Researcher: The target is a short-chain dehydrogenase from Mycobacteriaceae, possibly just one domain of it.

Target sequence: MPAALITGASSGIGRELARLFAADGVDVVVVSSERSVAALTALAEEVRSRHGVRVDTITMDLATPGAGRDLVGRVDALGVGIEYLVNNAGVGILGLTVQESDPAAVSRMVQLNVVTLTDLTLLYAARMVKAGHGAILNVGSVAG

Starting minibinder, 74 residues: MAKNTLTKKFLIPDGKIVLLANISLREGSEEDYLEDIYRFLKHGEPIDEELIESETVEEEDNVVTITQILKPRR

Co-folded model of the target and the binder:
Amino acid sequence: MPAALITGASSGIGRELARLFAADGVDVVVVSSERSVAALTALAEEVRSRHGVRVDTITMDLATPGAGRDLVGRVDALGVGIEYLVNNAGVGILGLTVQESDPAAVSRMVQLNVVTLTDLTLLYAARMVKAGHGAILNVGSVAG
Amino acid sequence: MAKNTLTKKFLIPDGKIVLLANISLREGSEEDYLEDIYRFLKHGEPIDEELIESETVEEEDNVVTITQILKPRR
Repeated sequence: MPAALITGASSGIGRELARLFAADGVDVVVVSSERSVAALTALAEEVRSRHGVRVDTITMDLATPGAGRDLVGRVDALGVGIEYLVNNAGVGILGLTVQESDPAAVSRMVQLNVVTLTDLTLLYAARMVKAGHGAILNVGSVAG
Repeated sequence: MAKNTLTKKFLIPDGKIVLLANISLREGSEEDYLEDIYRFLKHGEPIDEELIESETVEEEDNVVTITQILKPRR
């Protein structure tokens, strides 16, 4: 059964895409940080009830080294085939972080927005290329 | 000015097609494109042409890259 894996699923476009996949009968794996667990749980409950699809929730800190590989392992343990990957997890960064930023906060931002996103993209793209199908959407924002 | 941008990469190794898309949106504009993004991601349907301000196409090896600058929806 093809499924969609969506990070940053507790809010924004990730949440809306989870709803749309579920409305089309696609099982979803929804991922968020622990801080957003209430919103993630509410989404899972809504989507299961309204559309009758399988919904798996995963809470974890994607801003940690190796988190992308860890998430792939957790998803593999669910026994679902990921046909769609939506990378929506990220932290909002104002343009002020370069000169006066907390190095630990910057490190977490780079880990989440760049390293984990890249790891997930490469790991799932390799599987999708081998299988001959699949799609990945990476979501970013543009500071105006 | 930063613009809303959709970049589509079609990875076509040995005749197989995998889609990798990057979308960069100004805060608050997400709803303007949500349904089109979903249809593109799920069904491979092109973005509504009325939303496309400009488009460039590049081809290198087994990758076709289409970059679309998007118009604001009214």

Where does the binder sit?

Modeller: Its second strand pairs with the target backbone from Gly134 to Val142. Its first helix covers a largely hydrophobic patch including target Ile13, Leu17, Leu20 and Phe21, with Glu16 and Asp24 alongside. All structures and binding effects here are computed, and none has been tested experimentally.

Researcher: Every mutation is in the binder, and the starting design is our template. What does I23F/S24K/L25I/E27L do?

Modeller: It comes out behind in the prediction. Phe23 keeps its backbone hydrogen bonds but loses isoleucine's packing against target Leu137 and Val139, perhaps because the ring fits poorly. The other mutations add contacts without rescuing the design.

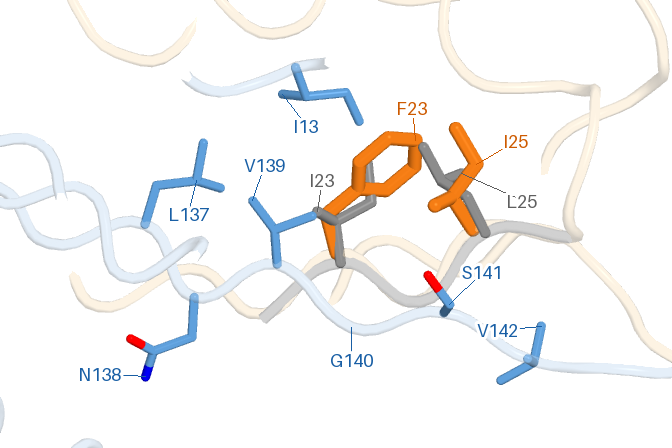
I23F and L25I near target Ile13, Leu137 and Val139, with old side chains gray, new ones orange and target residues blue. The close-ups each come from a single predicted structure, whose polar contacts are dashed; the discussion ignores those that don't recur across predictions.

Researcher: And L19N/A21F/L25M/K42R?

Modeller: This is a poorer predicted binder. Arg42, on the helix, adds a salt bridge to target Asp24 and hydrogen bonds to Tyr84, while strand pairing survives. Binder Val18 loses target His133, but the contacts don't clearly explain the decline.

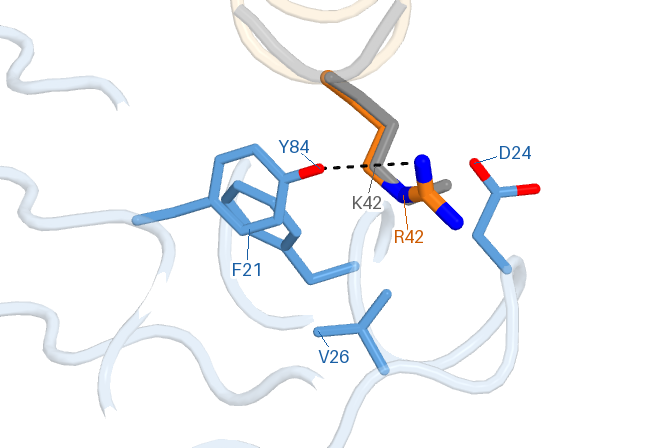
K42R beside target Phe21, Asp24, Val26 and Tyr84.

Researcher: What about A2W/I37T/Y38V/L41I?

Modeller: It is expected to hurt badly, and no reliable binding arrangement emerges. The template's Tyr38 covers target Leu17, Leu20 and Phe21 and hydrogen-bonds to Asp24. Valine lacks that reach and hydroxyl, and all three new helix residues are beta-branched, which may weaken the helix.

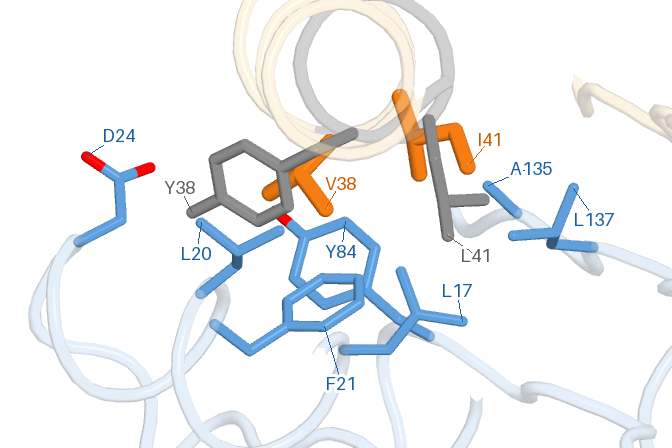
Y38V and L41I near target Leu20, Phe21 and Leu137.

Researcher: How does K3Y/I17A/I37V/Y38Q fare?

Modeller: The prediction puts it behind. Gln38 still hydrogen-bonds to target Asp24 but gives up Leu17 and the bond to Leu20's backbone. Although Val37 gains target Leu137, neighboring helix residues lose contacts, suggesting glutamine only partly replaces the ring.

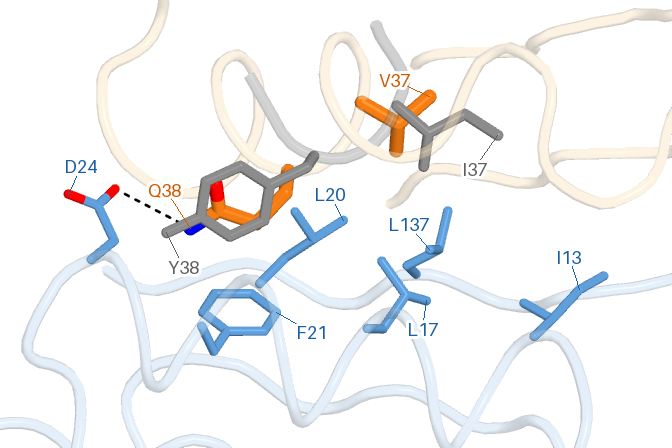
Y38Q and I37V near target Leu20, Asp24 and Leu137.

Researcher: What happens with V18A/L34R/Y38F?

Modeller: These mutations are expected to hurt. Phe38 preserves the ring's packing but loses the hydroxyl's hydrogen bonds. Arg34 trades target Ile13 and Leu17 for a salt bridge to Glu16, and the smaller Ala18 no longer reaches target Gly132 or His133. Any of these could contribute.

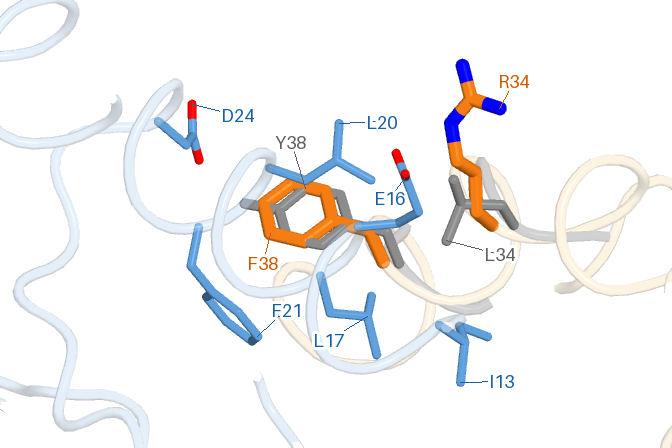
Y38F and L34R beside target Glu16, Leu17 and Asp24.

Researcher: And L25Y/L41D/H43Y?

Modeller: It comes out far behind in the prediction, without a dependable placement on the target. Binder Leu41 normally nestles against target Phe21, Ala135 and Leu137. Burying a charged aspartate there is probably costly.

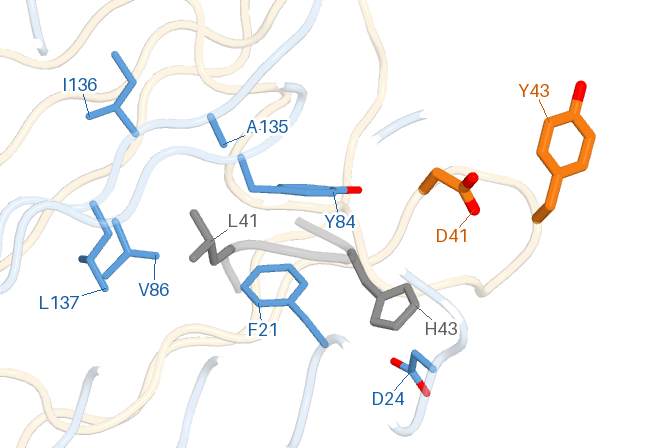
L41D and H43Y, overlaid on the template's pose, near target Phe21, Asp24 and Leu137.

Researcher: What does L11M/L19Y/R26T/K42V give?

Modeller: A poorer predicted binder. Met11 gains packing on target Val129, and Tyr19 keeps leucine's strand contacts. However, the shorter Thr26 only grazes target Val142 and Val42 loses target Val26, which may outweigh the gain.

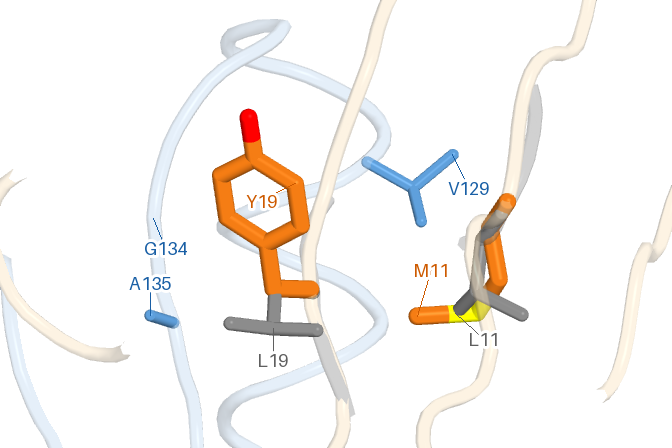
L19Y and L11M beside target Val129, Gly134 and Ala135.

Researcher: How about I17E/L19Q/Y38R/K42F?

Modeller: It is expected to hurt greatly, leaving the complex uncertain. Arg38 puts a charge where tyrosine covers hydrophobic target residues, and the pairing strand loses nonpolar side chains. Phe42's own effect can't be separated.

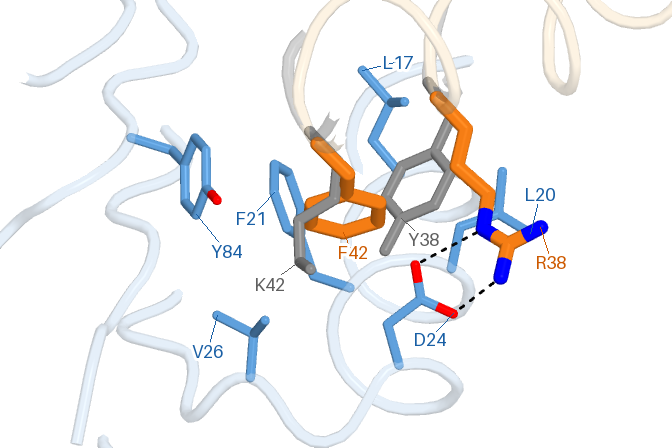
K42F and Y38R near target Phe21, Asp24 and Tyr84.

Researcher: And A2L/I23E/L34F/Y38H?

Modeller: This is a much poorer predicted binder, with no trustworthy arrangement. Glu23 would bring a charge against target Leu137 and Val139, plausibly a bad match, while the helix changes where it covers target Leu17 and Leu20.

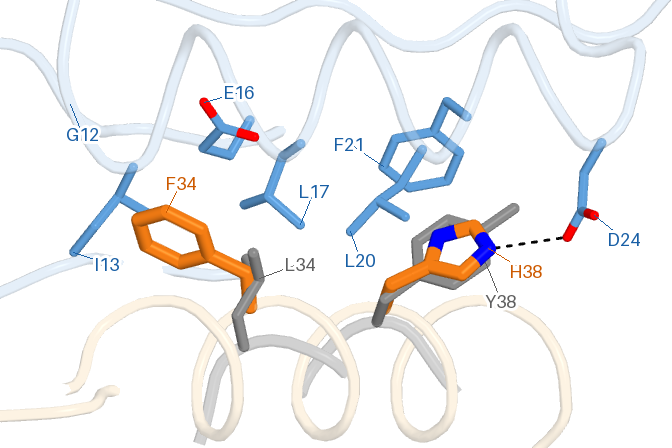
Y38H and L34F near target Ile13, Leu17 and Leu20.

Researcher: What about A21V/E27L/L34R/Y38H?

Modeller: The prediction places it far behind. His38 retains tyrosine's hydrogen bonds, and Arg34 pairs with target Glu16, yet both lose target Leu17. Binder Ile23 also loses target Val139. Polar contacts seem unable to make up for the missing hydrophobic cover.

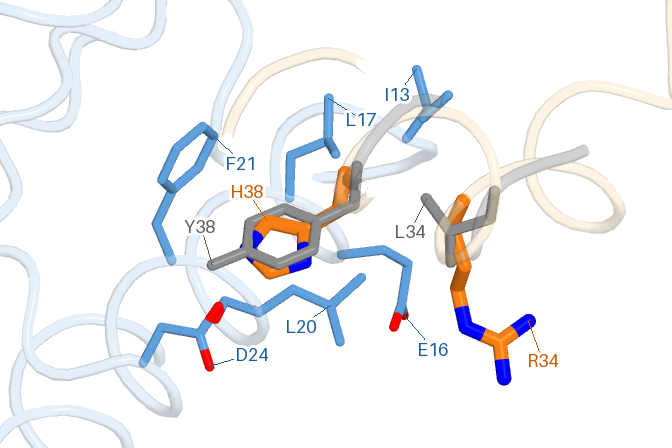
Y38H and L34R beside target Glu16, Leu17 and Asp24.

Researcher: What comes of L11K/L19F/L25S/Y38V?

Modeller: It is expected to hurt severely, and the binder shifts. Phe19 and Ser25 lose the backbone hydrogen bonds that leucines make toward either end of the target strand. Val38 keeps only target Leu20 and Phe21, so both strand and helix are disturbed.

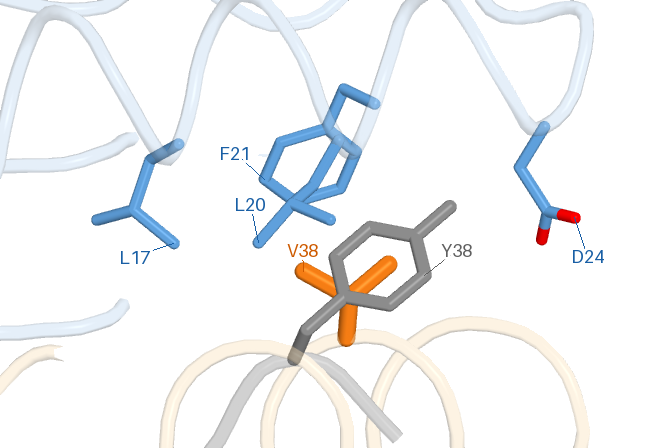
Y38V beside target Leu17, Leu20, Phe21 and Asp24.

Researcher: And L6I/P13K/I23V/K42Y?

Modeller: It comes out ahead in the prediction and becomes the template. Tyr42 keeps lysine's contacts with target Phe21, Val26 and Tyr84 and adds Asp24, perhaps because a ring covers this patch more fully. Val23 and Lys13 preserve their predecessors' contacts, Ile6 stays off the target, and binder Glu27 gains a backbone bond to target Val142. No single mutation can take the credit.

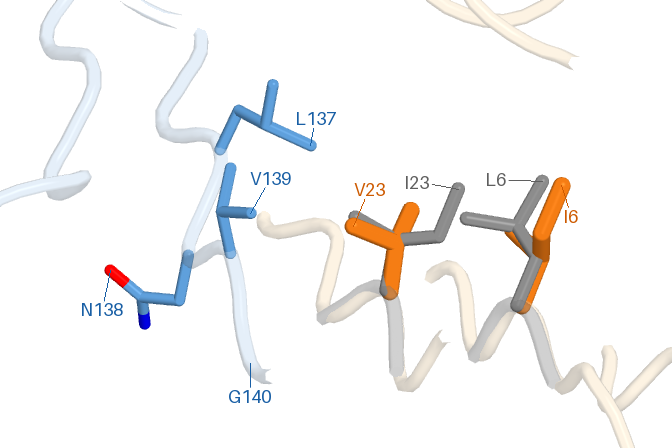
I23V and L6I, with target Leu137, Asn138, Val139 and Gly140.

Researcher: On that template, what does T7I/R26I/D61G do?

Modeller: It is expected to help, and all three mutations carry forward. Arg26 lies against target Gly144, whereas Ile26 meets Val142, a natural hydrophobic partner, though binder Ala2 loses that contact. Ile7 and Gly61 make no lasting target contact, so any contribution is probably indirect.

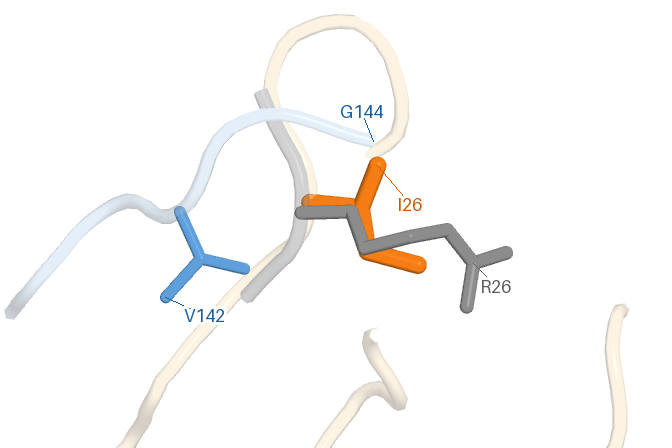
R26I beside target Val142 and Gly144.

Researcher: How does L11Y/I17Q/E27W/L34Y compare?

Modeller: It is a far poorer predicted binder and sits differently. Trp27 loses the backbone bond to target Val142, Tyr34 loses target Leu17, and binder Val18 leaves target Met128 and Val129. The bulky rings may prevent the original fit.

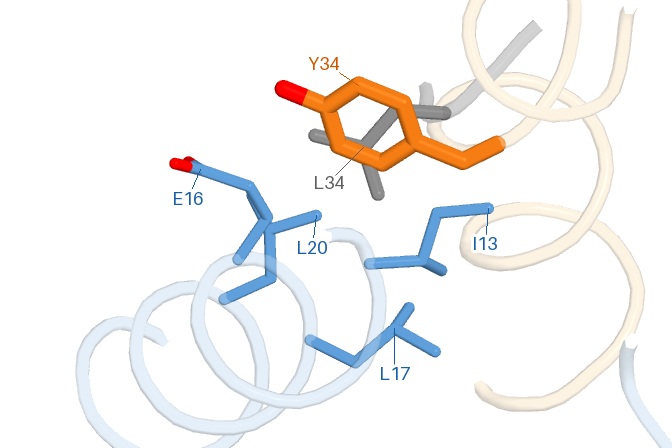
L34Y beside target Ile13, Glu16, Leu17 and Leu20.

Researcher: And L19M/L20I/L25E/Y42I?

Modeller: It falls far behind in the prediction. Strand pairing frays at both ends: Met19 loses target Gly134, and Glu25 loses Gly140 and Val142. Ile42 also covers less than tyrosine, giving up target Asp24 and Val26.

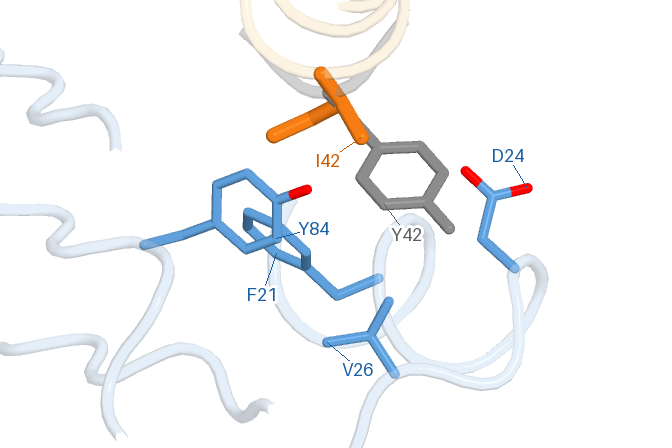
Y42I beside target Phe21, Asp24, Val26 and Tyr84.

Researcher: What about F10L/L11I/S29E/T67I?

Modeller: This is a better predicted binder and becomes the template. On the first strand, Ile11 rests against target Val129, which leucine only brushes. Met11 makes that contact too, in a design that falls behind, so it is no guarantee. The other mutations lie off the interface, and binder His43 loses a hydrogen bond to target Asp24, so the contacts explain little.

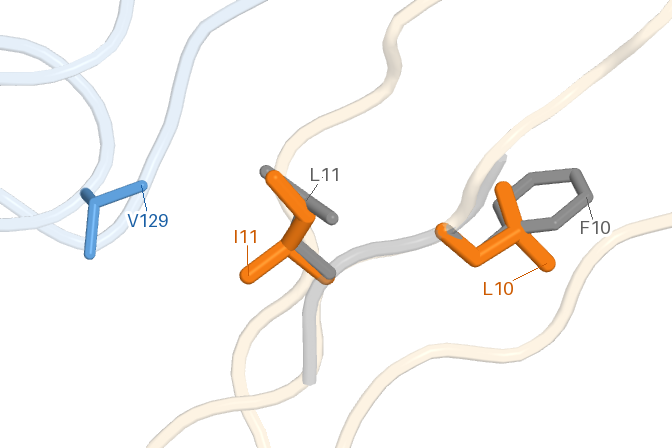
L11I and F10L, with target Val129.

Researcher: And L19Y/V23I/L41F/Y42A?

Modeller: It is expected to hurt considerably. Phe41 touches more of the target than leucine, adding Tyr84, Val86 and Ile136, but binder residues 19 and 23 lose their strand contacts. Tyr19 and Ile23 each pair normally in earlier designs, so the larger Phe41 may be wedging the partners apart. Ala42 also loses most of tyrosine's packing.

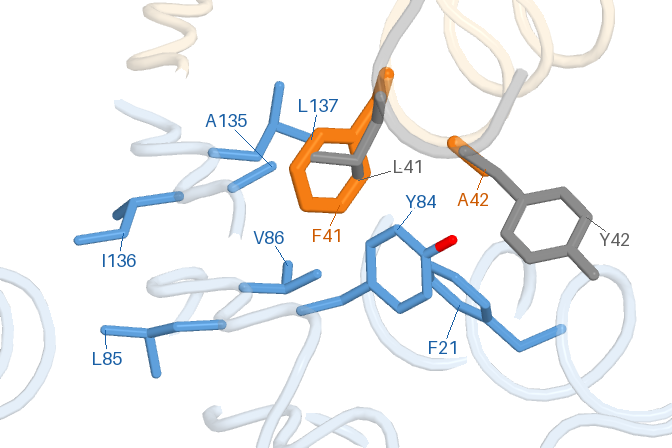
L41F and Y42A near target Phe21, Tyr84 and Leu137.

Researcher: Which design is best overall?

Modeller: The one combining L6I/P13K/I23V/K42Y, T7I/R26I/D61G and F10L/L11I/S29E/T67I. It comes out far ahead of the start in the prediction, with a confidently modelled interface.

Final sequence: MAKNTIIKKLIIKDGKIVLLANVSLIEGEEEDYLEDIYRFLYHGEPIDEELIESETVEEEGNVVTIIQILKPRR

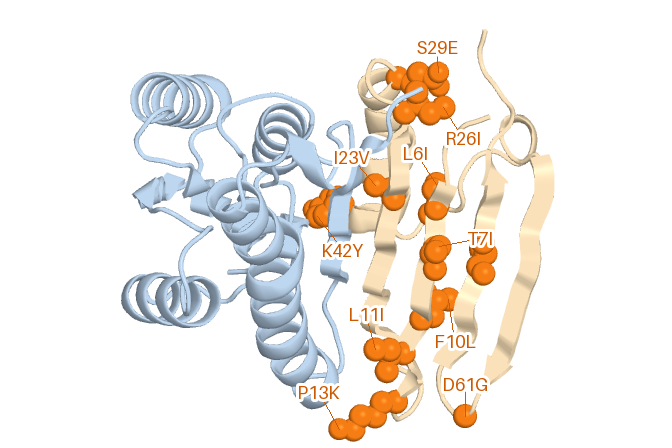
The final complex, target pale blue and binder pale orange, with side chains that differ from the start as orange spheres.

Researcher: What does this target want from a binder?

Modeller: The predictions favor an unbroken strand pairing, with binder residues 19, 21, 23, 25 and 27 hydrogen-bonding to the target backbone from Gly134 to Val142. Aliphatic side chains suit the surroundings: Val23 against target Leu137 and Val139, Ile26 against Val142, and Ile11 and Val18 against Val129.

On the helix, they favor leucine at 34 and 41 for the hydrophobic patch, and tyrosine at 38, whose ring covers target Leu17, Leu20 and Phe21 while its hydroxyl bonds to Asp24. Tyrosine also suits 42, over target Val26 and Tyr84.

They disfavor charges at 23, 25 or 41, replacing Tyr38, trading hydrophobic cover for a salt bridge, and added bulk that costs strand pairing. Because the mutations come in groups, each single-position preference remains an inference.